# Side-chain changes in a nanobody against a polyketide cyclase

The target is a polyketide cyclase from Actinomycetes.

Target sequence: MNTRTLERSAVLAAGPDEVWAVVGDFGGLAGWHPHLPPSTLEDGADAEVPGAVRAFAVGGQVVARELLLDHDAEARRYRYVLLDPVALPVDEYVATLAVHPHADGAELRWSAVYRGTDDVVPRVESLFGDGTYGTGLDALRERFARH

Starting nanobody, numbered sequentially along the chain: AVQLQASGGGFVQPGGSLRLSCAASGFTSGFNVIGWFRQAPGKEREFVSAIETNSGTTYYADSVKGRFTISRDNSKNTVYLQMNSLRAEDTATYYCARSTNPFALFTPLPALYDVWGQGTQVTVSS

Structure prediction before any mutation:
Amino acid sequence: MNTRTLERSAVLAAGPDEVWAVVGDFGGLAGWHPHLPPSTLEDGADAEVPGAVRAFAVGGQVVARELLLDHDAEARRYRYVLLDPVALPVDEYVATLAVHPHADGAELRWSAVYRGTDDVVPRVESLFGDGTYGTGLDALRERFARH
Amino acid sequence: AVQLQASGGGFVQPGGSLRLSCAASGFTSGFNVIGWFRQAPGKEREFVSAIETNSGTTYYADSVKGRFTISRDNSKNTVYLQMNSLRAEDTATYYCARSTNPFALFTPLPALYDVWGQGTQVTVSS
């Protein structure tokens, strides 16, 4: 088990506040990500309060749960941890979604730090790197290019 | 619209081999998972194997690990399932399916797949 990192980023043709208004809702990921299922916040939690859990479900079955660690609207960043990653043998998978100023608009970075063996790295890169982060960033690139 | 066509089924003796093909048409670029499922008469549809077509990352059901190999040829938009050391319990109709949901790669739920091909019959009998 070694510490691993993952990152995808994109420069978006919109200012940091405009990008954050779209991506900063911990409970609203499916509103801009084209392929993730809708989530619900467990126990009626507030999407800006640490301890909130978003649960993703398909066909009535929960396939992922993620716990909000912090949400900082001034820094345009939130972090969360995977709960019960039964299908992916990683430990302490902590992700960060952050919007930074950029000369051409804003840079959205979606990254993670986790612990895992060498054999798990391709699965993480596929599921989270390509399927989640890359797909979402591509969709935002298209969305803001039309503005 | 994506369409999938599974082929390559047949009759084989125990210990034999077959290669199934899943040809895609109307495909979209980007993240895609192609999965193989099988269904024997009177049983639920069972996950066999999946591949993410860009990275080539694979996942296998425990019952087929070491005997089956999933692969892709992106120039032909085709996924293959090489089935070796076939057993009577591998007898089933085999289906291929597509998902764009990233959870499909290692969550063996048919509900994650939005496009299904017609099945191809594999019969393993002495």

All structures and binding outcomes here are computational estimates, and none has been measured.

## 1. Positions 101, 103 and 107

With N to D at position 101, F to L at 103 and T to K at 107, affinity will probably fall sharply. In the starting design, the first reference, F103 of CDR3 lies against target L36, P37, F56, V63 and A64. Binder T107 also meets target V63, while binder N101 only grazes the surface. The mutant cannot be placed reliably, so the cause remains open.

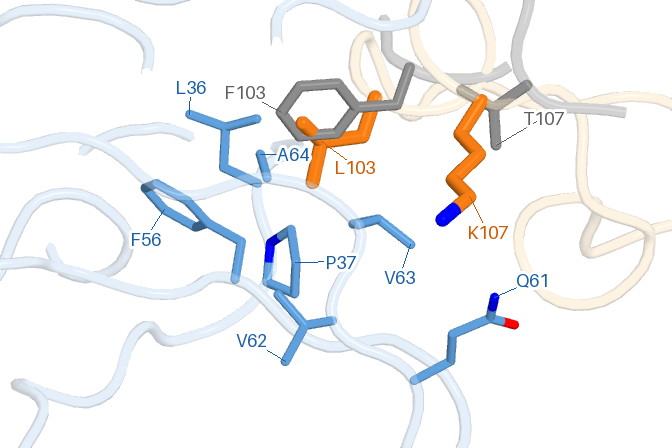
Changes F to L at 103 and T to K at 107 near target L36, F56 and V63, with old side chains gray, new ones orange and target residues blue. The close-ups each come from a single predicted structure, whose polar contacts are dashed; the discussion ignores those that don't recur across predictions.

## 2. Positions 31, 57 and 101

The predicted verdict on F to Y at position 31, T to S at 57 and N to H at 101 is reduced binding. In CDR1, Y31 still rests on target D130 and G131, and in CDR3, H101 gains a hydrogen bond to the backbone of target H35. Serine in CDR2, however, loses threonine's packing on target R123, which may outweigh that gain.

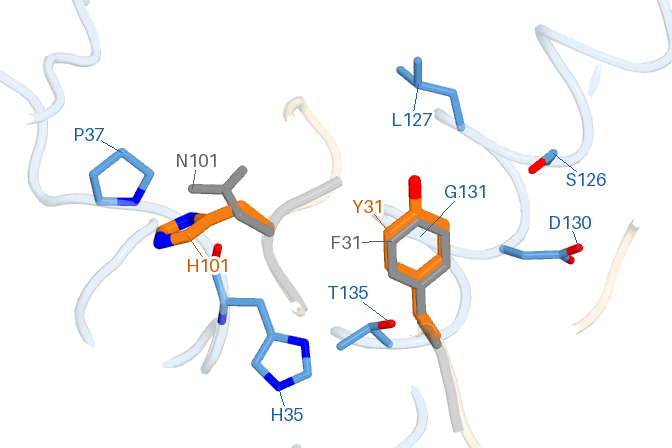
Changes F to Y at 31 and N to H at 101 near target H35, D130 and G131.

## 3. Positions 33, 53 and 101

Next to the reference, the mutant with V to T at position 33, T to V at 53 and N to V at 101 is predicted to bind far worse. None of the original residues makes firm target contact, and no dependable complex emerges, so the contacts offer no explanation.

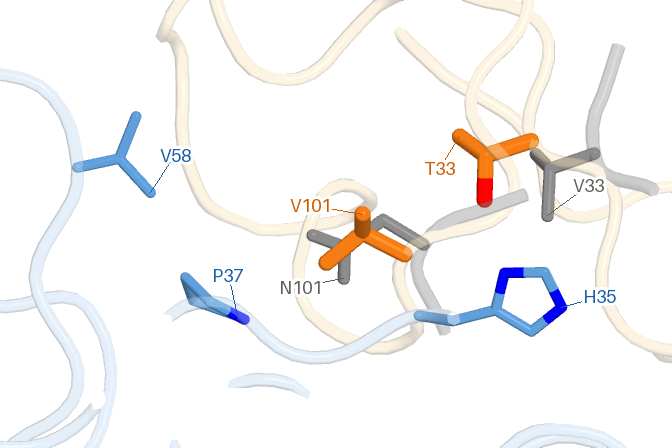
Changes N to V at 101 and V to T at 33, with target H35, P37 and V58.

## 4. Position 109

With L to R at position 109 alone, affinity will probably drop steeply. The CDR3 leucine lies against target Q61, and the mutant's placement is uncertain. A long, charged side chain seems poorly accommodated in this version of the loop.

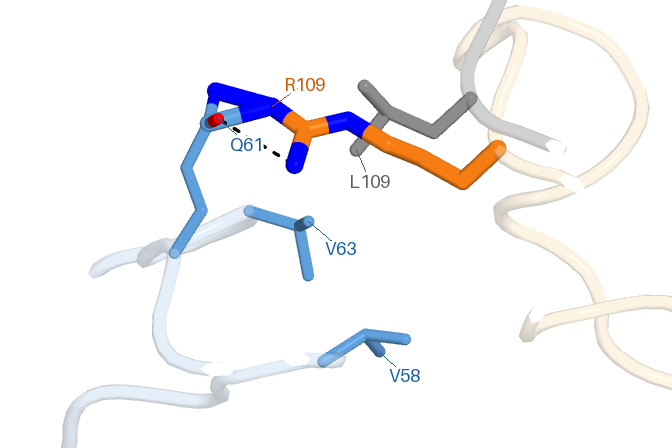
Change L to R at 109 near target V58, Q61 and V63.

## 5. Positions 100, 101 and 103

The computed verdict on T to R at position 100, N to Y at 101 and F to P at 103 is greatly reduced binding. The changes remove the threonine that hydrogen-bonds to target H35 and the ring covering the hydrophobic patch around target L36 and V63. Either loss could matter, but the modelled complex is too uncertain to tell.

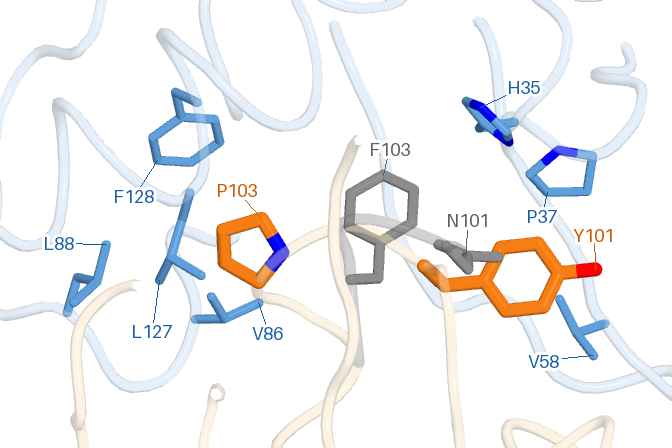
Changes F to P at 103 and N to Y at 101 near target H35, P37 and L127.

## 6. Positions 103, 106 and 109

Beside the reference, the mutant with F to R at position 103, F to W at 106 and L to I at 109 is expected to bind much worse. Binder F106 originally contacts target A87, L88, R123 and L127. No convincing arrangement is found; bringing a charge to the nonpolar patch beneath binder position 103 is one plausible cause.

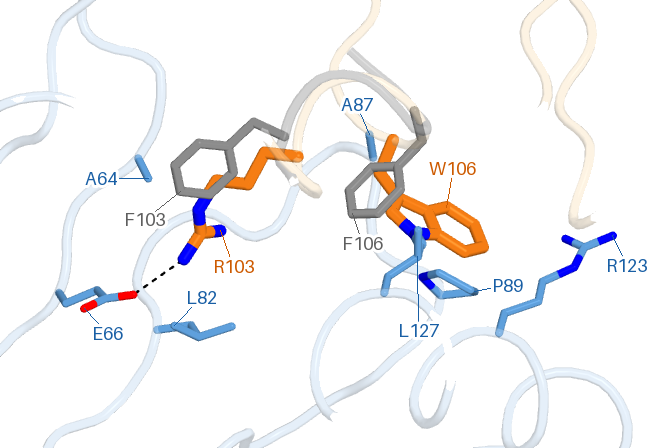
Changes F to R at 103 and F to W at 106 near target A64, A87 and R123.

## 7. Positions 106, 109 and 112

Given F to A at position 106, L to R at 109 and L to F at 112, affinity will probably increase. Alanine gives up most of the old ring's contacts, but binder R109 hydrogen-bonds to target Q61, and binder F112 reaches target V63 as well as V58. Since the arginine alone fares badly, its effect apparently depends on the accompanying changes. This mutant becomes the reference.

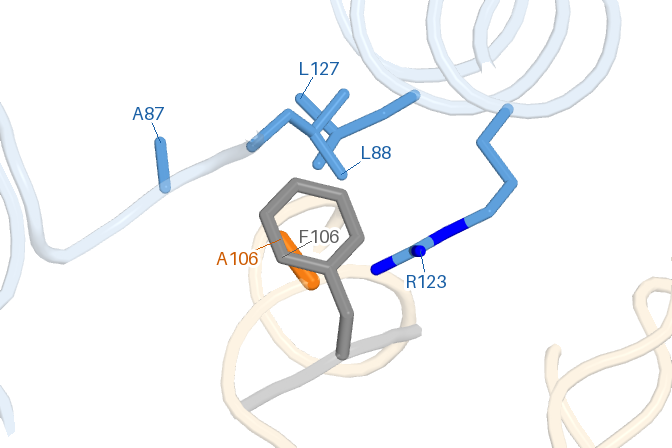
Change F to A at 106 near target A87, L88, R123 and L127.

## 8. Positions 31, 103 and 107

For F to Y at position 31, F to L at 103 and T to L at 107, the predicted verdict is reduced binding. Binder Y31 adds hydrogen bonding to target S126, and binder L107 meets target V63, V86 and A87. Yet leucine at 103 merely brushes target V63 and L127, suggesting that these gains cannot make up for leaving the hydrophobic patch.

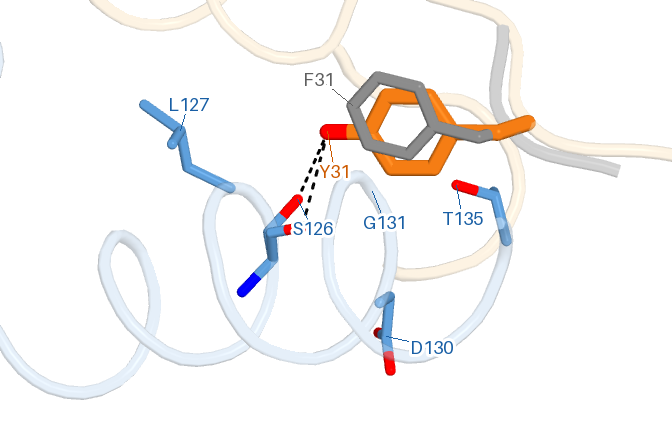
Change F to Y at 31 near target S126, D130, G131 and T135.

## 9. Position 59

Compared with the reference, the mutant with Y to F at position 59 is predicted to bind about equally well. Either ring in CDR2 leans on target R123, so the hydroxyl appears dispensable here. The reference keeps tyrosine.

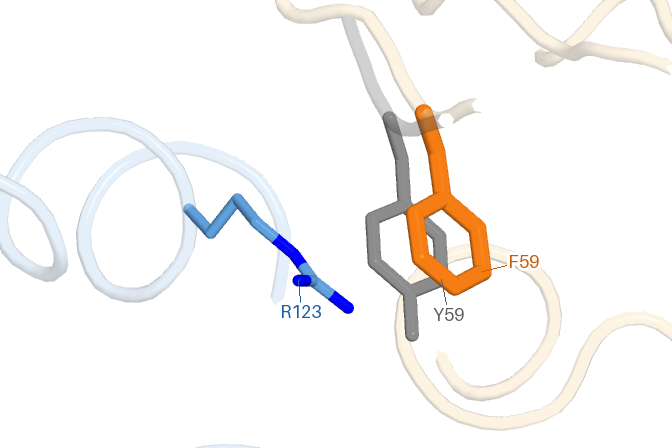
Change Y to F at 59 beside target R123.

## 10. Positions 31, 57 and 101

With F to Y at position 31, T to I at 57 and N to M at 101, affinity is expected to rise. Binder Y31 stays on target D130 and G131, while isoleucine keeps target R123 and trades S126 for P122. Methionine settles against target V58, which asparagine only grazes. Better nonpolar matching may explain the gain, though no change is isolated. All three carry forward.

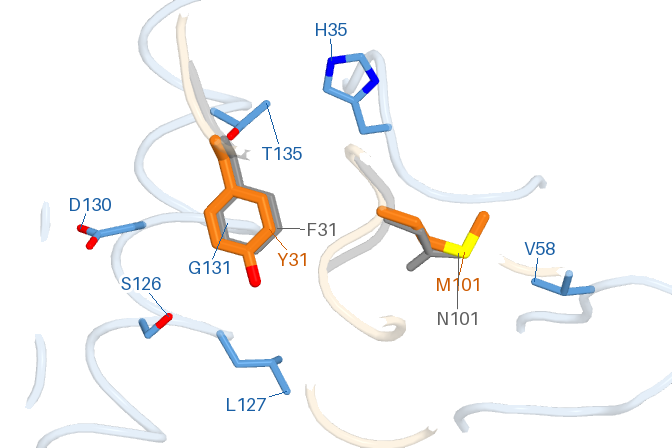
Changes F to Y at 31 and N to M at 101 near target V58, D130 and G131.

## 11. Positions 53 and 103

The modelled verdict on T to W at position 53 and F to L at 103 is much weaker binding. Binder T53 has no lasting target contact, whereas F103 covers target L36, V63 and A64. Added bulk in CDR2 or loss of the ring could be responsible, but the mutant yields no trustworthy complex.

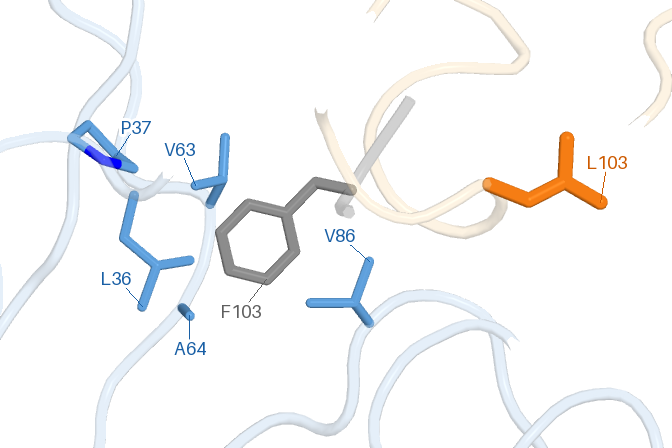
Change F to L at 103, overlaid on the reference pose near target L36, V63 and A64.

## 12. Positions 32, 33 and 103

Next to the reference, the mutant with N to F at position 32, V to I at 33 and F to L at 103 is predicted to bind far worse. Neither CDR1 position steadily engages the target, before or after. Leucine keeps target V63 but leaves L36 and A64 for A87. Binder T100 loses its hydrogen bond to target H35, and binder P102 lifts from target H35 and L36, suggesting that CDR3 slips.

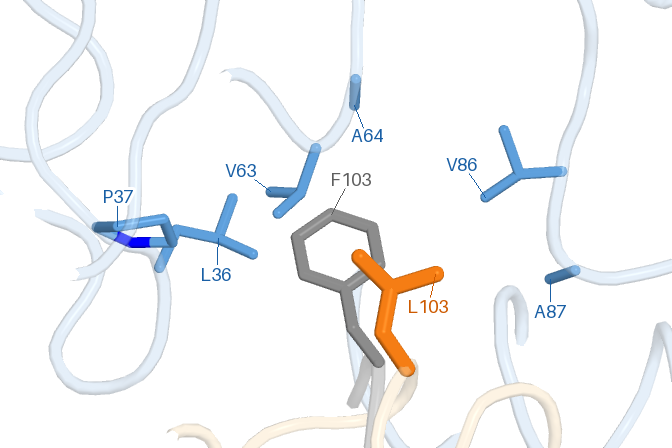
Change F to L at 103 near target L36, V63 and A87.

## 13. Positions 31, 101 and 106

After Y to F at position 31, M to V at 101 and A to F at 106, affinity will probably decrease greatly. In the reference, methionine touches target V58 and alanine touches target A87. Valine may lack the reach, or the restored ring at 106 may crowd the altered loop, but without a reliable structure both ideas are conjecture.

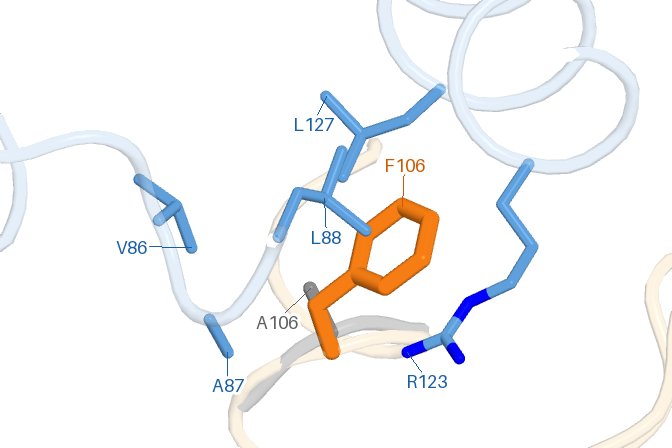
Change A to F at 106, overlaid on the reference pose near target A87, R123 and L127.

## 14. Positions 103 and 105

The predicted verdict on F to L at position 103 and L to G at 105 is improved binding. Binder L103 keeps the ring's contacts and adds target P37 and F56, while position 105 barely meets the target in either form. Binder E52 gains a hydrogen bond to target S126, although binder T100 loses its bond to target H35. Earlier mutants with L103 all fare worse, so glycine's flexibility may be what lets it settle. Both changes enter the reference.

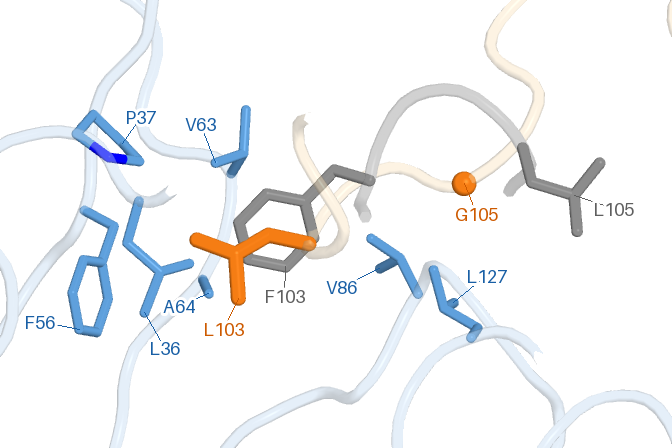
Changes F to L at 103 and L to G at 105 near target P37, F56 and L127.

## 15. Position 59

Against the reference, the mutant with Y to R at position 59 is expected to bind far worse. The tyrosine both rests on target R123 and hydrogen-bonds to it. No credible complex appears with arginine, plausibly because the positive charges repel.

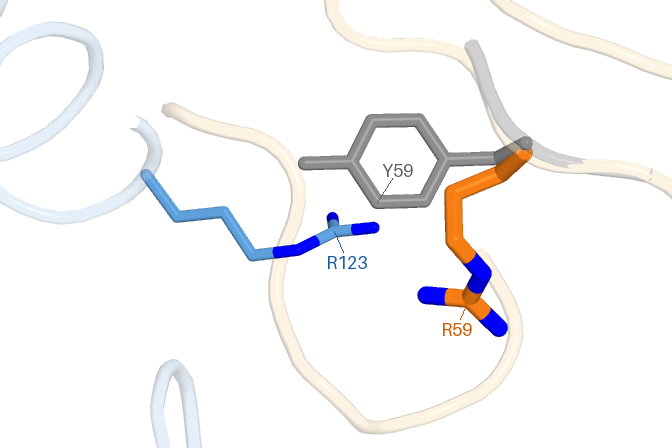
Change Y to R at 59, overlaid on the reference pose beside target R123.

## 16. Positions 31, 103 and 112

With Y to F at position 31, L to F at 103 and F to L at 112, affinity will probably decrease. Binder F103 now only skims target L36 and L127, suggesting that leucine better suits the loop containing G105. Binder L112 also loses target V63, binder F31 leaves target S126 and L127, and binder N54 loses hydrogen bonds to target S126 and D130, so the blame may be shared.

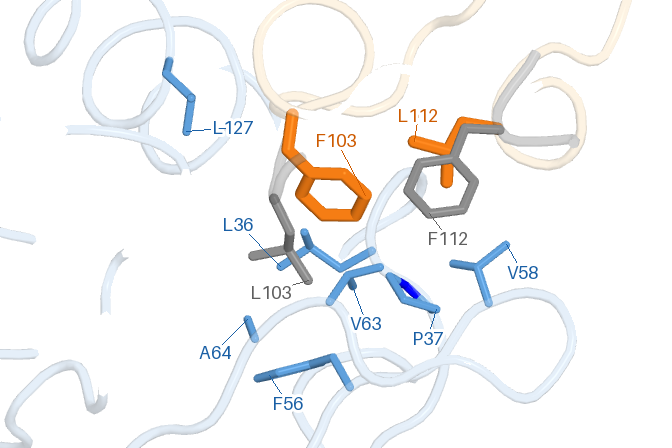
Changes L to F at 103 and F to L at 112 near target L36, V58 and V63.

## 17. Position 107

The computed verdict on T to L at position 107 is improved binding. Neither side chain holds a steady target contact, so the effect is presumably indirect, perhaps through the shape of CDR3. Neighbouring A106 gains target V58 and V63, although binder I57, L103 and F112 lose target P122, A64 and V58, respectively. The change is kept.

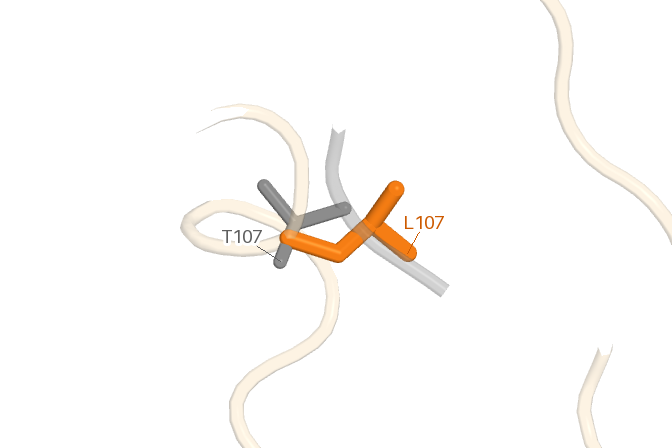
Change T to L at 107, with no target residue near enough to draw.

## What the predictions favor

The best design is mutant 17, which accumulates the changes of mutants 7, 10, 14 and 17. Its interface is modelled with confidence, and it is predicted to bind far better than the start.

Final sequence: AVQLQASGGGFVQPGGSLRLSCAASGFTSGYNVIGWFRQAPGKEREFVSAIETNSGITYYADSVKGRFTISRDNSKNTVYLQMNSLRAEDTATYYCARSTMPLAGALPRPAFYDVWGQGTQVTVSS

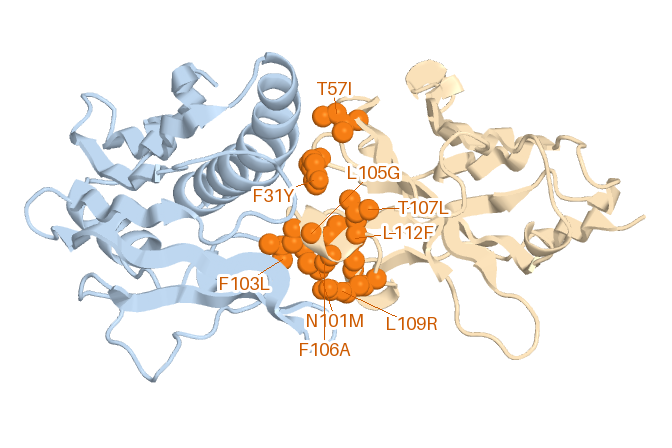
The final complex, with the target pale blue, the binder pale orange and side chains that differ from the start as orange spheres.

The predictions favor a largely nonpolar CDR3 over target H35, L36, P37, F56, V58 and V63. Binder T100, M101, P102, L103 and a small A106 carry this contact, while R109 hydrogen-bonds to target Q61. Context matters: binder L103 is favored only alongside G105, and R109 only after arriving with A106 and F112. Leucine at 107 helps without steady contact of its own.

Along the target's helical surface, the predictions favor an aromatic binder residue at 31 against target L127 and G131, and isoleucine at 57 against target R123. Polar binder residues E52, N54 and S55 supply hydrogen bonds to target S126.

They disfavor a positive charge at binder position 59, near target R123, and combinations that draw binder position 103 off the hydrophobic patch, even when new hydrogen bonds form elsewhere.